Mutating a minibinder against the Ig-like domain of mouse Skint6

The starting design was a 79-residue minibinder modelled against the Ig-like C1-type domain of mouse Selection and upkeep of intraepithelial T-cells protein 6 (Skint6). None of these binders was made or assayed, and all structures and outcomes are computed predictions.

Target: ATSSDIQILMHPPNSTGVRLECHSGGWFPQPHMEWRDSKGEYIPATSKSHSQDENEFFNMTMDLFIKSNSYWSAACYIQNFVTHQEESIS

Starting design: QASRSRRRRPRVKIIVKLTLSDEDGRLFARVIITLEDDGESWEAEAPVDGSDIVFRIDSNRSFTVSSNGRTYTARRLSQ

Co-folded model of the target and the binder:
């Protein structure tokens, strides 16, 4: 695993809602990334994308638009999986 | 032939929770970032004033919050 960075961008709220961006780079292997609400329930992202640099590190981007002009919360979850396999001959 | 024996369970590595709240008619954006593998977490706030707000943690665990050219203090909540 490598060091990761995280950036959250919140655009100014307006009468229709607020747009959020979650960016995170420096991952290997590619992580899972999702939005969840305050109850921990999945929220479909408005969009998701990724790129992979010359060192094979993944950079993830995910957006969400919240139709609320008052109190809200949302969480960006970023999860990495590690799989180990042991081979044997029998 | 080879056989396969072990898989690690999935881990939640990073959780970034963002909230928008109202205090006496003023809007604030608050973020809490939790790193699950060692339990570290941080909190930062910034007022909502019509500019983008950027919450950032770099790979060296340097935490910044910026809005409209200003930087706001993040504080550690861990343990």
């Amino acid at each position: 695993a490598t060091s990761s960075d995280i950036q959250i961008l919140m655009h100014p709220p307006n009468s229709t809602g607020v747009r959020l961006e979650c960016h995170s780079g420096g991952w290997f292997p590619q992580p899972h990334m999702e939005w969840r609400d305050s109850k921990g329930e999945y929220i479909p992202a408005t969009s998701k994308s990724h790129s992979q640099d010359e060192n094979e590190f993944f950079n993830m981007t995910m957006d969400l638009f919240i139709k609320s002009n008052s109190y809200w919360s949302a969480a960006c979850y970023i999860q990495n999986f590690v799989t180990h396999q042991e081979e044997s001959i029998s | 032939q080879a056989s396969r024996s072990r898989r690690r369970r999935p881990r939640v590595k990073i959780i970034v929770k963002l909230t928008l709240s109202d205090e006496d008619g003023r809007l604030f954006a608050r973020v809490i970032i939790t790193l699950e593998d060692d339990g570290e977490s941080w909190e930062a706030e910034a007022p909502v004033d019509g500019s983008d707000i950027v919450f950032r943690i770099d790979s060296n665990r340097s935490f910044t919050v910026s809005s409209n050219g200003r930087t706001y203090t993040a504080r550690r909540l861990s343990q």

Two binder strands paired with the target through backbone hydrogen bonds. On strand 1, Ile14, Val16, Leu18 and Leu20 bonded to target Ile78, Cys76, Ala74 and Trp72, respectively. On strand 4, Ile53, Phe55 and Ile57 bonded to target Met10, Ile8 and Ile6. The binder's arginine-rich N-terminal tail trailed along the target from Asn80 to Ser88.

Each step was made on the baseline, meaning the best design up to that point, and compared with it. All mutations were in the binder.

1. R11A shortened a loop arginine whose backbone had bonded to target Asn80. The variant was about as good a predicted binder as the baseline. Ala11 kept that bond and rested against target Val82, which suggested that the long, charged side chain was dispensable. The mutation was not carried forward.

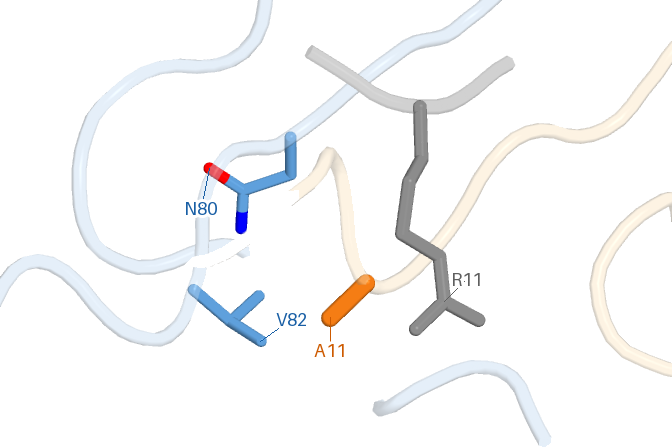
R11A beside target Asn80 and Val82, with the old side chain in gray, the new one in orange and target residues in blue. Dashes in these pictures mark polar contacts in a single prediction; the text goes by what most predictions agree on, which may be fewer bonds.

2. S5H replaced a tail serine that had only grazed target Glu86. Predicted binding was essentially unchanged, so the baseline stayed. His5 formed a backbone bond with target Glu86 and a hydrogen bond to target Ser88. Such bonds may only have repaid the cost of ordering a flexible tail.

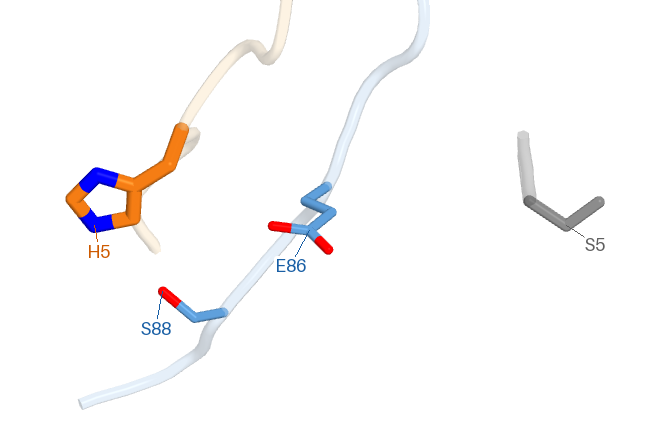
S5H with target Glu86 and Ser88.

3. S3L removed the hydroxyl of a serine that had hydrogen-bonded to target Ser88 and paired with its backbone. The result was neither a better nor a poorer predicted binder, and was set aside. Leu3 lost both bonds, but binder Ser5 and Arg7 paired with target Glu86 and His84, so the tail apparently found an equivalent arrangement.

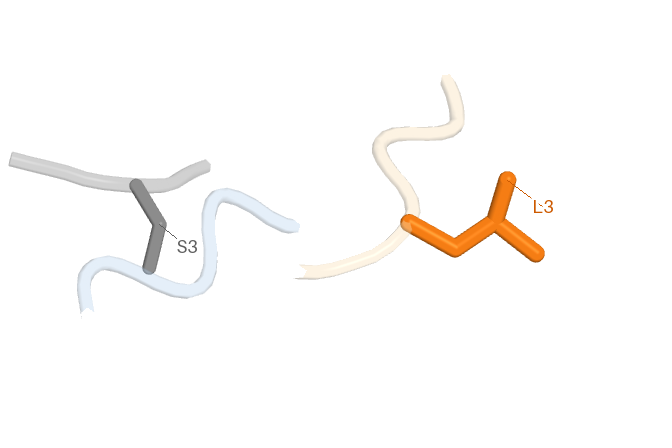
S3L, with no target residue near enough to be drawn.

4. R8N put a short, neutral amide in place of an arginine that had brushed target Val82 and Thr83. This gave a comparable predicted binder and was not kept. Asn8 lay against target Phe81 and hydrogen-bonded to Thr83. Losses elsewhere, including the backbone bond from binder Leu20 to target Trp72, may have offset those gains.

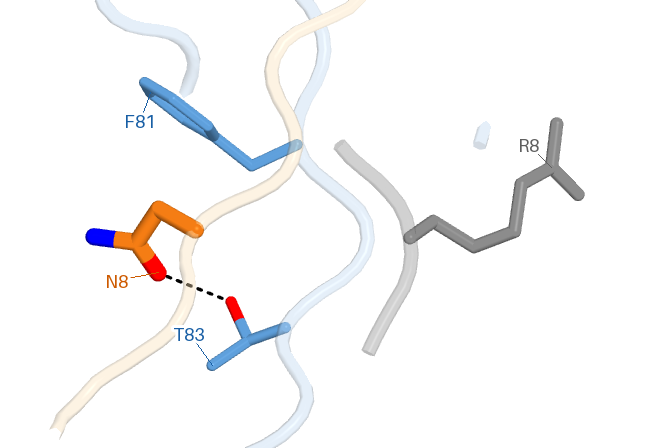
R8N with target Phe81 and Thr83.

5. I14Y enlarged a strand 1 residue that had sat against target Ile6 and Trp27 while pairing with Ile78. As a predicted binder, the variant was level with the baseline, and isoleucine stayed. Tyr14 preserved those contacts and added a hydrogen bond to target Ser4, while binder Lys13 and Ile15 lost their packing. The site seemed to accept a ring without rewarding it.

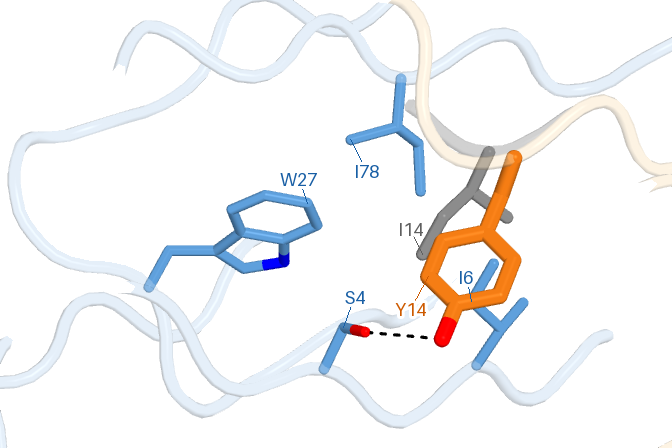
I14Y among target Ser4, Ile6, Trp27 and Ile78.

6. S59H changed a loop serine that had skimmed target Ser3, Ser4 and Asp5. It made no real difference to predicted binding and was dropped. His59 bonded to target Ser3 through its backbone, an interaction that probably owed little to the imidazole ring.

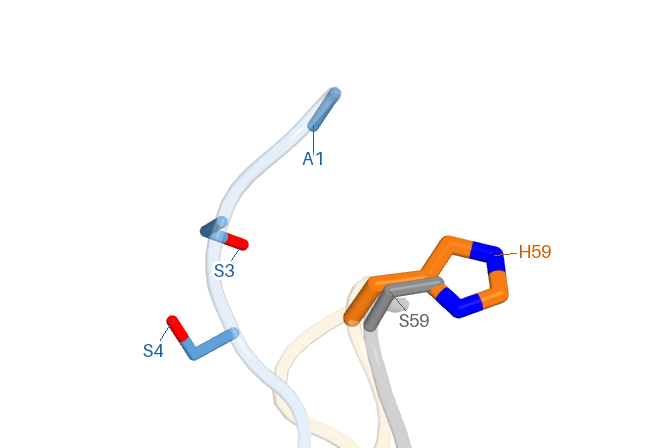
S59H near target Ala1, Ser3 and Ser4.

7. V16S placed a small polar residue in strand 1, where valine had touched target Ile6 and Ile8 and paired with Cys76. The variant was a better predicted binder and became the baseline. Ser16 retained the contact with target Ile8 and the backbone bond, but no longer packed against Ile6, and binder Ile53 lost its packing on target Met10. The contacts did not explain the gain, although a smaller side chain may have let the strands settle more comfortably.

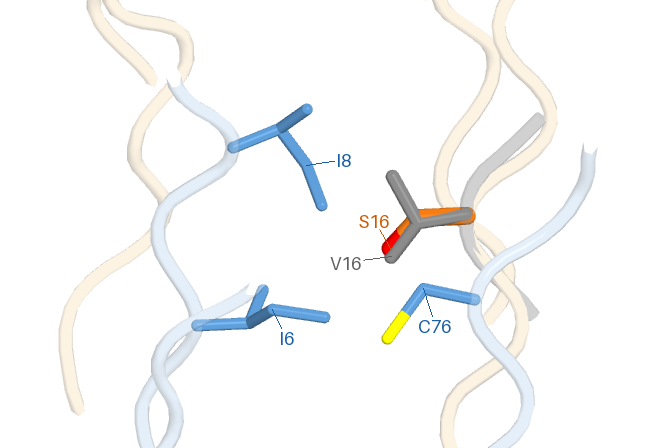
V16S with target Ile6, Ile8 and Cys76.

8. S5T added a methyl group to a serine lying loosely by target Glu86, Glu87 and Ser88. An equivalent predicted binder resulted, leaving the baseline in place. Thr5 paired with the backbone of target Glu86, as histidine had, again suggesting that this bond was worth little.

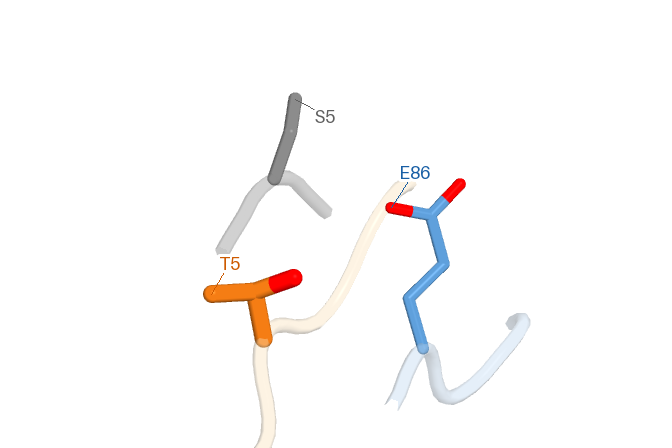
S5T beside target Glu86.

9. R9L/L20Y/I33V/G50F altered both loops and strands. Binder Arg9 had hovered near target Asn80, Phe81, Val82 and His84, and Gly50 near target Pro12. Binder Leu20 had packed against target Ser70 and Trp72, pairing with the latter, and Ile33 had touched target Ile6. The combination was a far poorer predicted binder and was rejected. In a shifted pose, Leu9 lay against target Asn80 to Val82 and Phe50 stayed marginal, while Tyr20 and Val33 had no lasting contact. Binder Val12 and Ile14 also came off target Trp27. Lost hydrophobic packing was a likely cause, though this step could not single out a mutation.

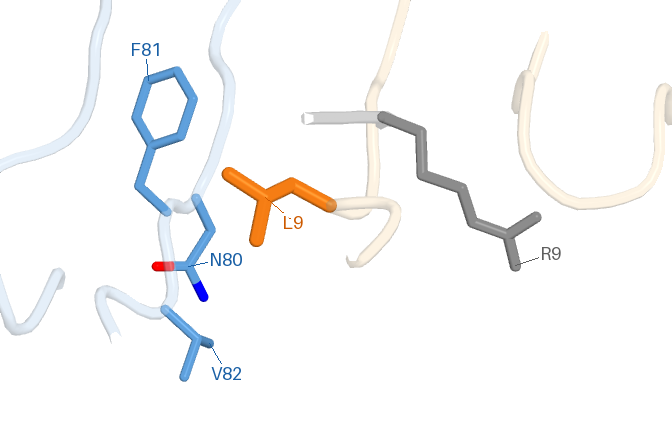
R9L with target Asn80, Phe81 and Val82.

10. R9L alone replaced the same loosely placed arginine near target Phe81 and Val82. This predicted binder roughly matched the baseline and was not adopted. Leu9 made a backbone bond with target Val82. The drop in step 9 therefore probably came from the other mutations or from their combination.

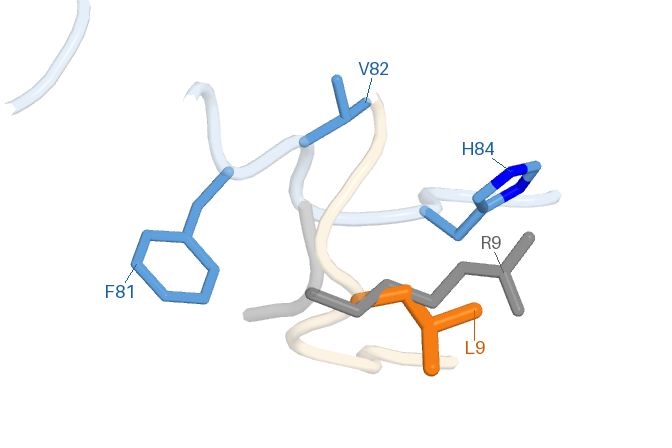
R9L with target Phe81, Val82 and His84.

11. S3Y put a large ring where serine had made only glancing contact with target Glu87. Predicted binding hardly moved, and serine was retained. Tyr3 was just as loosely placed, apparently having no pocket to fill.

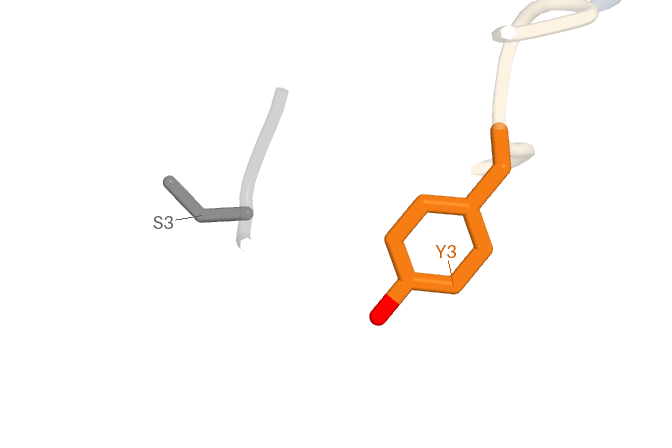
S3Y, with no target residue within drawing distance.

12. R9T/L18P/V54S/I57W changed the lightly engaged Arg9 and both pairing strands. Binder Leu18 had nestled among target Met10, Leu20 and Trp72 and paired with Ala74. Binder Val54 had touched target Gln7, and Ile57 had packed and paired with target Ile6. A poorer predicted binder came out, and it was discarded. The pose was different: Pro18 lay on target Ser70 and Tyr71, and Thr9 on target Trp27, Ile78 and Gln79. Ser54 hydrogen-bonded to target Gln7, while Trp57 kept only its backbone bond. Proline lacks the amide hydrogen used in strand pairing, making L18P a plausible cause, but it was not tested alone.

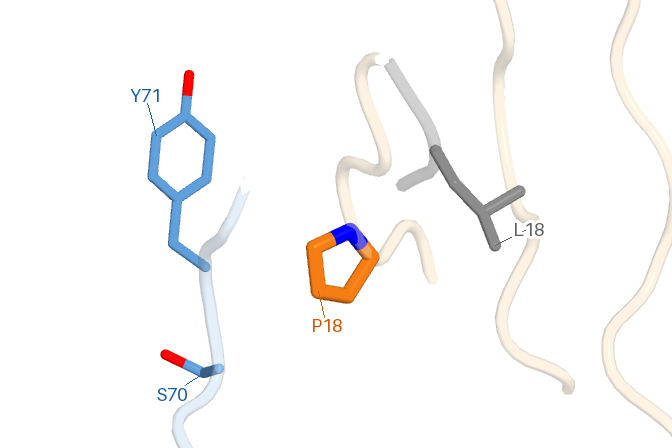
L18P with target Ser70 and Tyr71.

13. I57L moved the branch point of the strand 4 residue that had packed and paired with target Ile6. The new design was a slightly better predicted binder and took over as baseline. Leu57 made the same contacts, so a subtly improved fit was only a guess at the reason.

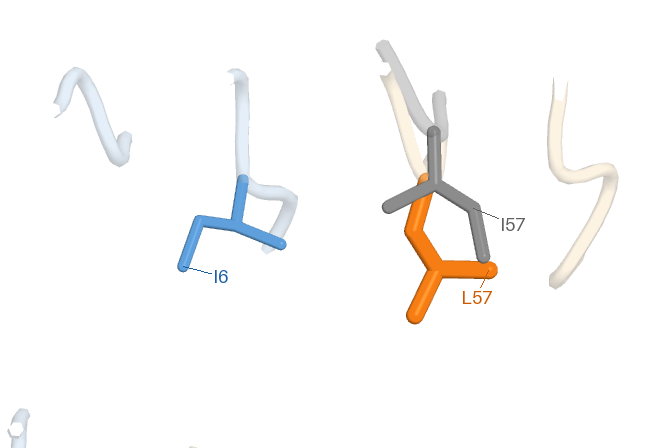
I57L beside target Ile6.

14. V12H/S16E/K17I/I53M centred on strand 1 and the loop before it. Binder Val12 had touched target Trp27 and paired with Asn80, while Ser16 had touched target Ile8 and paired with Cys76. Lys17 had skirted target Ser73 to Ala75, and Ile53 had paired with target Met10. The set produced a poorer predicted binder and was not kept. The pose shifted, with His12 moving to target Tyr77 and Gln79, and Ile17 meeting target Ile8, Leu20 and Ala74. Met53 added packing on target Met10, but binder Glu16 and Ile14 lost their strand pairing. The strand may have slipped to avoid burying glutamate, though no mutation was isolated.

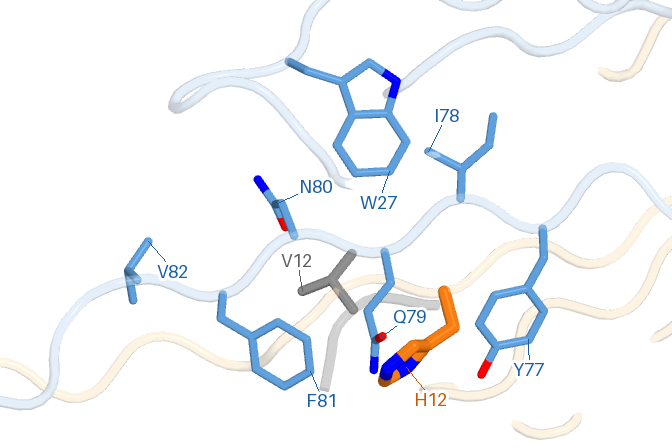
V12H with target Trp27 and the stretch from Tyr77 to Val82.

15. S3L/R4A/R8N/K13R replaced three tail residues that had faintly touched the target between Val82 and Glu87, plus a lysine that had hydrogen-bonded to target Tyr77 and lain against it and Gln79. The variant was a similar predicted binder, and the baseline held. Leu3 and Asn8 both reached target His84, while Ala4 remained peripheral. Arg13 kept the packing but lost the hydrogen bond and approached the like-charged target Arg36. Gains and losses may have cancelled.

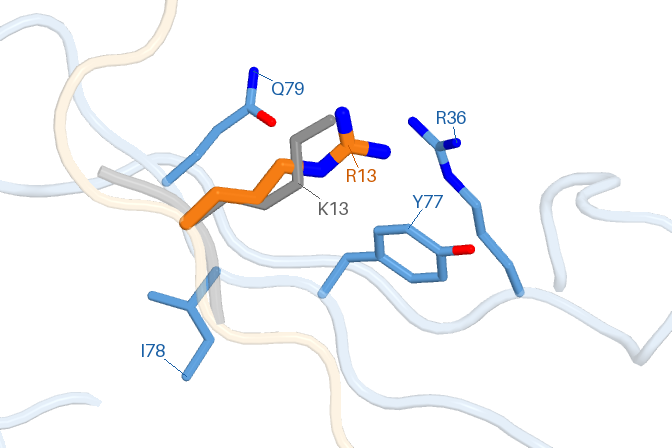
K13R with target Arg36, Tyr77, Ile78 and Gln79.

16. R9L/R11A/V12S/T73P involved only loops. Binder Arg9 had brushed target Phe81 and Val82, and Arg11 target Gln79 and Asn80. Val12 had touched target Trp27 and paired with Asn80, while Thr73 had no stable contact. Together they gave a better predicted binder, which became the baseline. Ser12 kept the backbone bond and met target Thr83, whereas Leu9, Ala11 and Pro73 made little or no contact. Binder Pro10 now covered target Trp27, and Lys13 formed a salt bridge with target Glu87, so a rearranged loop may have been responsible. R9L and R11A had each been neutral on earlier baselines, but the gain could not be assigned to any one mutation.

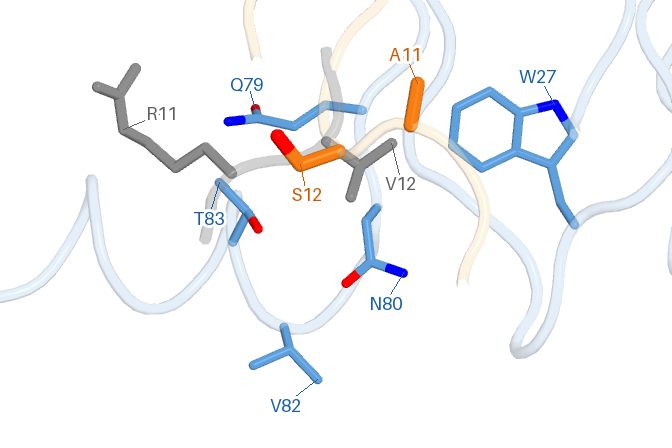
V12S and R11A with target Trp27, Gln79, Asn80, Val82 and Thr83.

The best design overall carried R9L/R11A/V12S/V16S/I57L/T73P. It was a far better predicted binder than the start, with a confidently modelled interface.

Final design: QASRSRRRLPASKIISKLTLSDEDGRLFARVIITLEDDGESWEAEAPVDGSDIVFRLDSNRSFTVSSNGRTYPARRLSQ

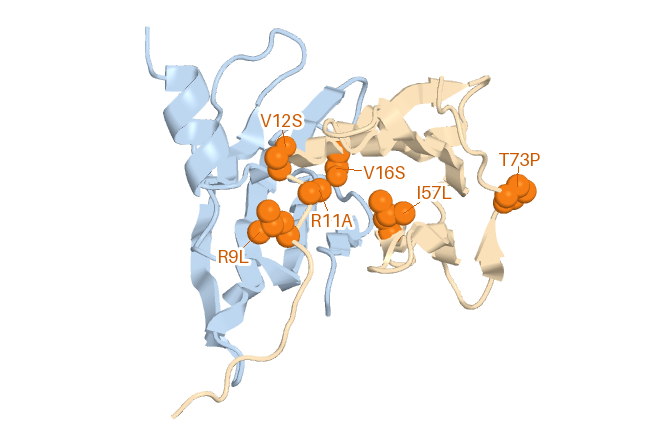
The whole final complex, with the target in pale blue, the binder in pale orange and side chains that differ from the start as orange spheres.

Against this target, the predictions favored intact backbone pairing along two stretches: binder positions 12 to 20 with target Asn80 to Trp72, and binder positions 53 to 57 with target Met10 to Ile6. Hydrophobic side chains supported that pairing, with Ile14 on target Ile6 and Trp27, binder Leu18 and Leu20 on target Met10 and Trp72, and Phe55 on target Ile8. Position 14 also tolerated tyrosine, position 16 did best with a small, neutral serine, and position 57 slightly preferred leucine to isoleucine. In the best model, binder Arg4, Lys13 and Arg56 supplied positive charges opposite target Glu56, Glu87 and Asp5.

The predictions disfavored combinations that displaced strand 1, which included those with glutamate at 16, proline at 18 or tyrosine at 20. Single mutations in the tail rearranged contacts without improving predicted binding.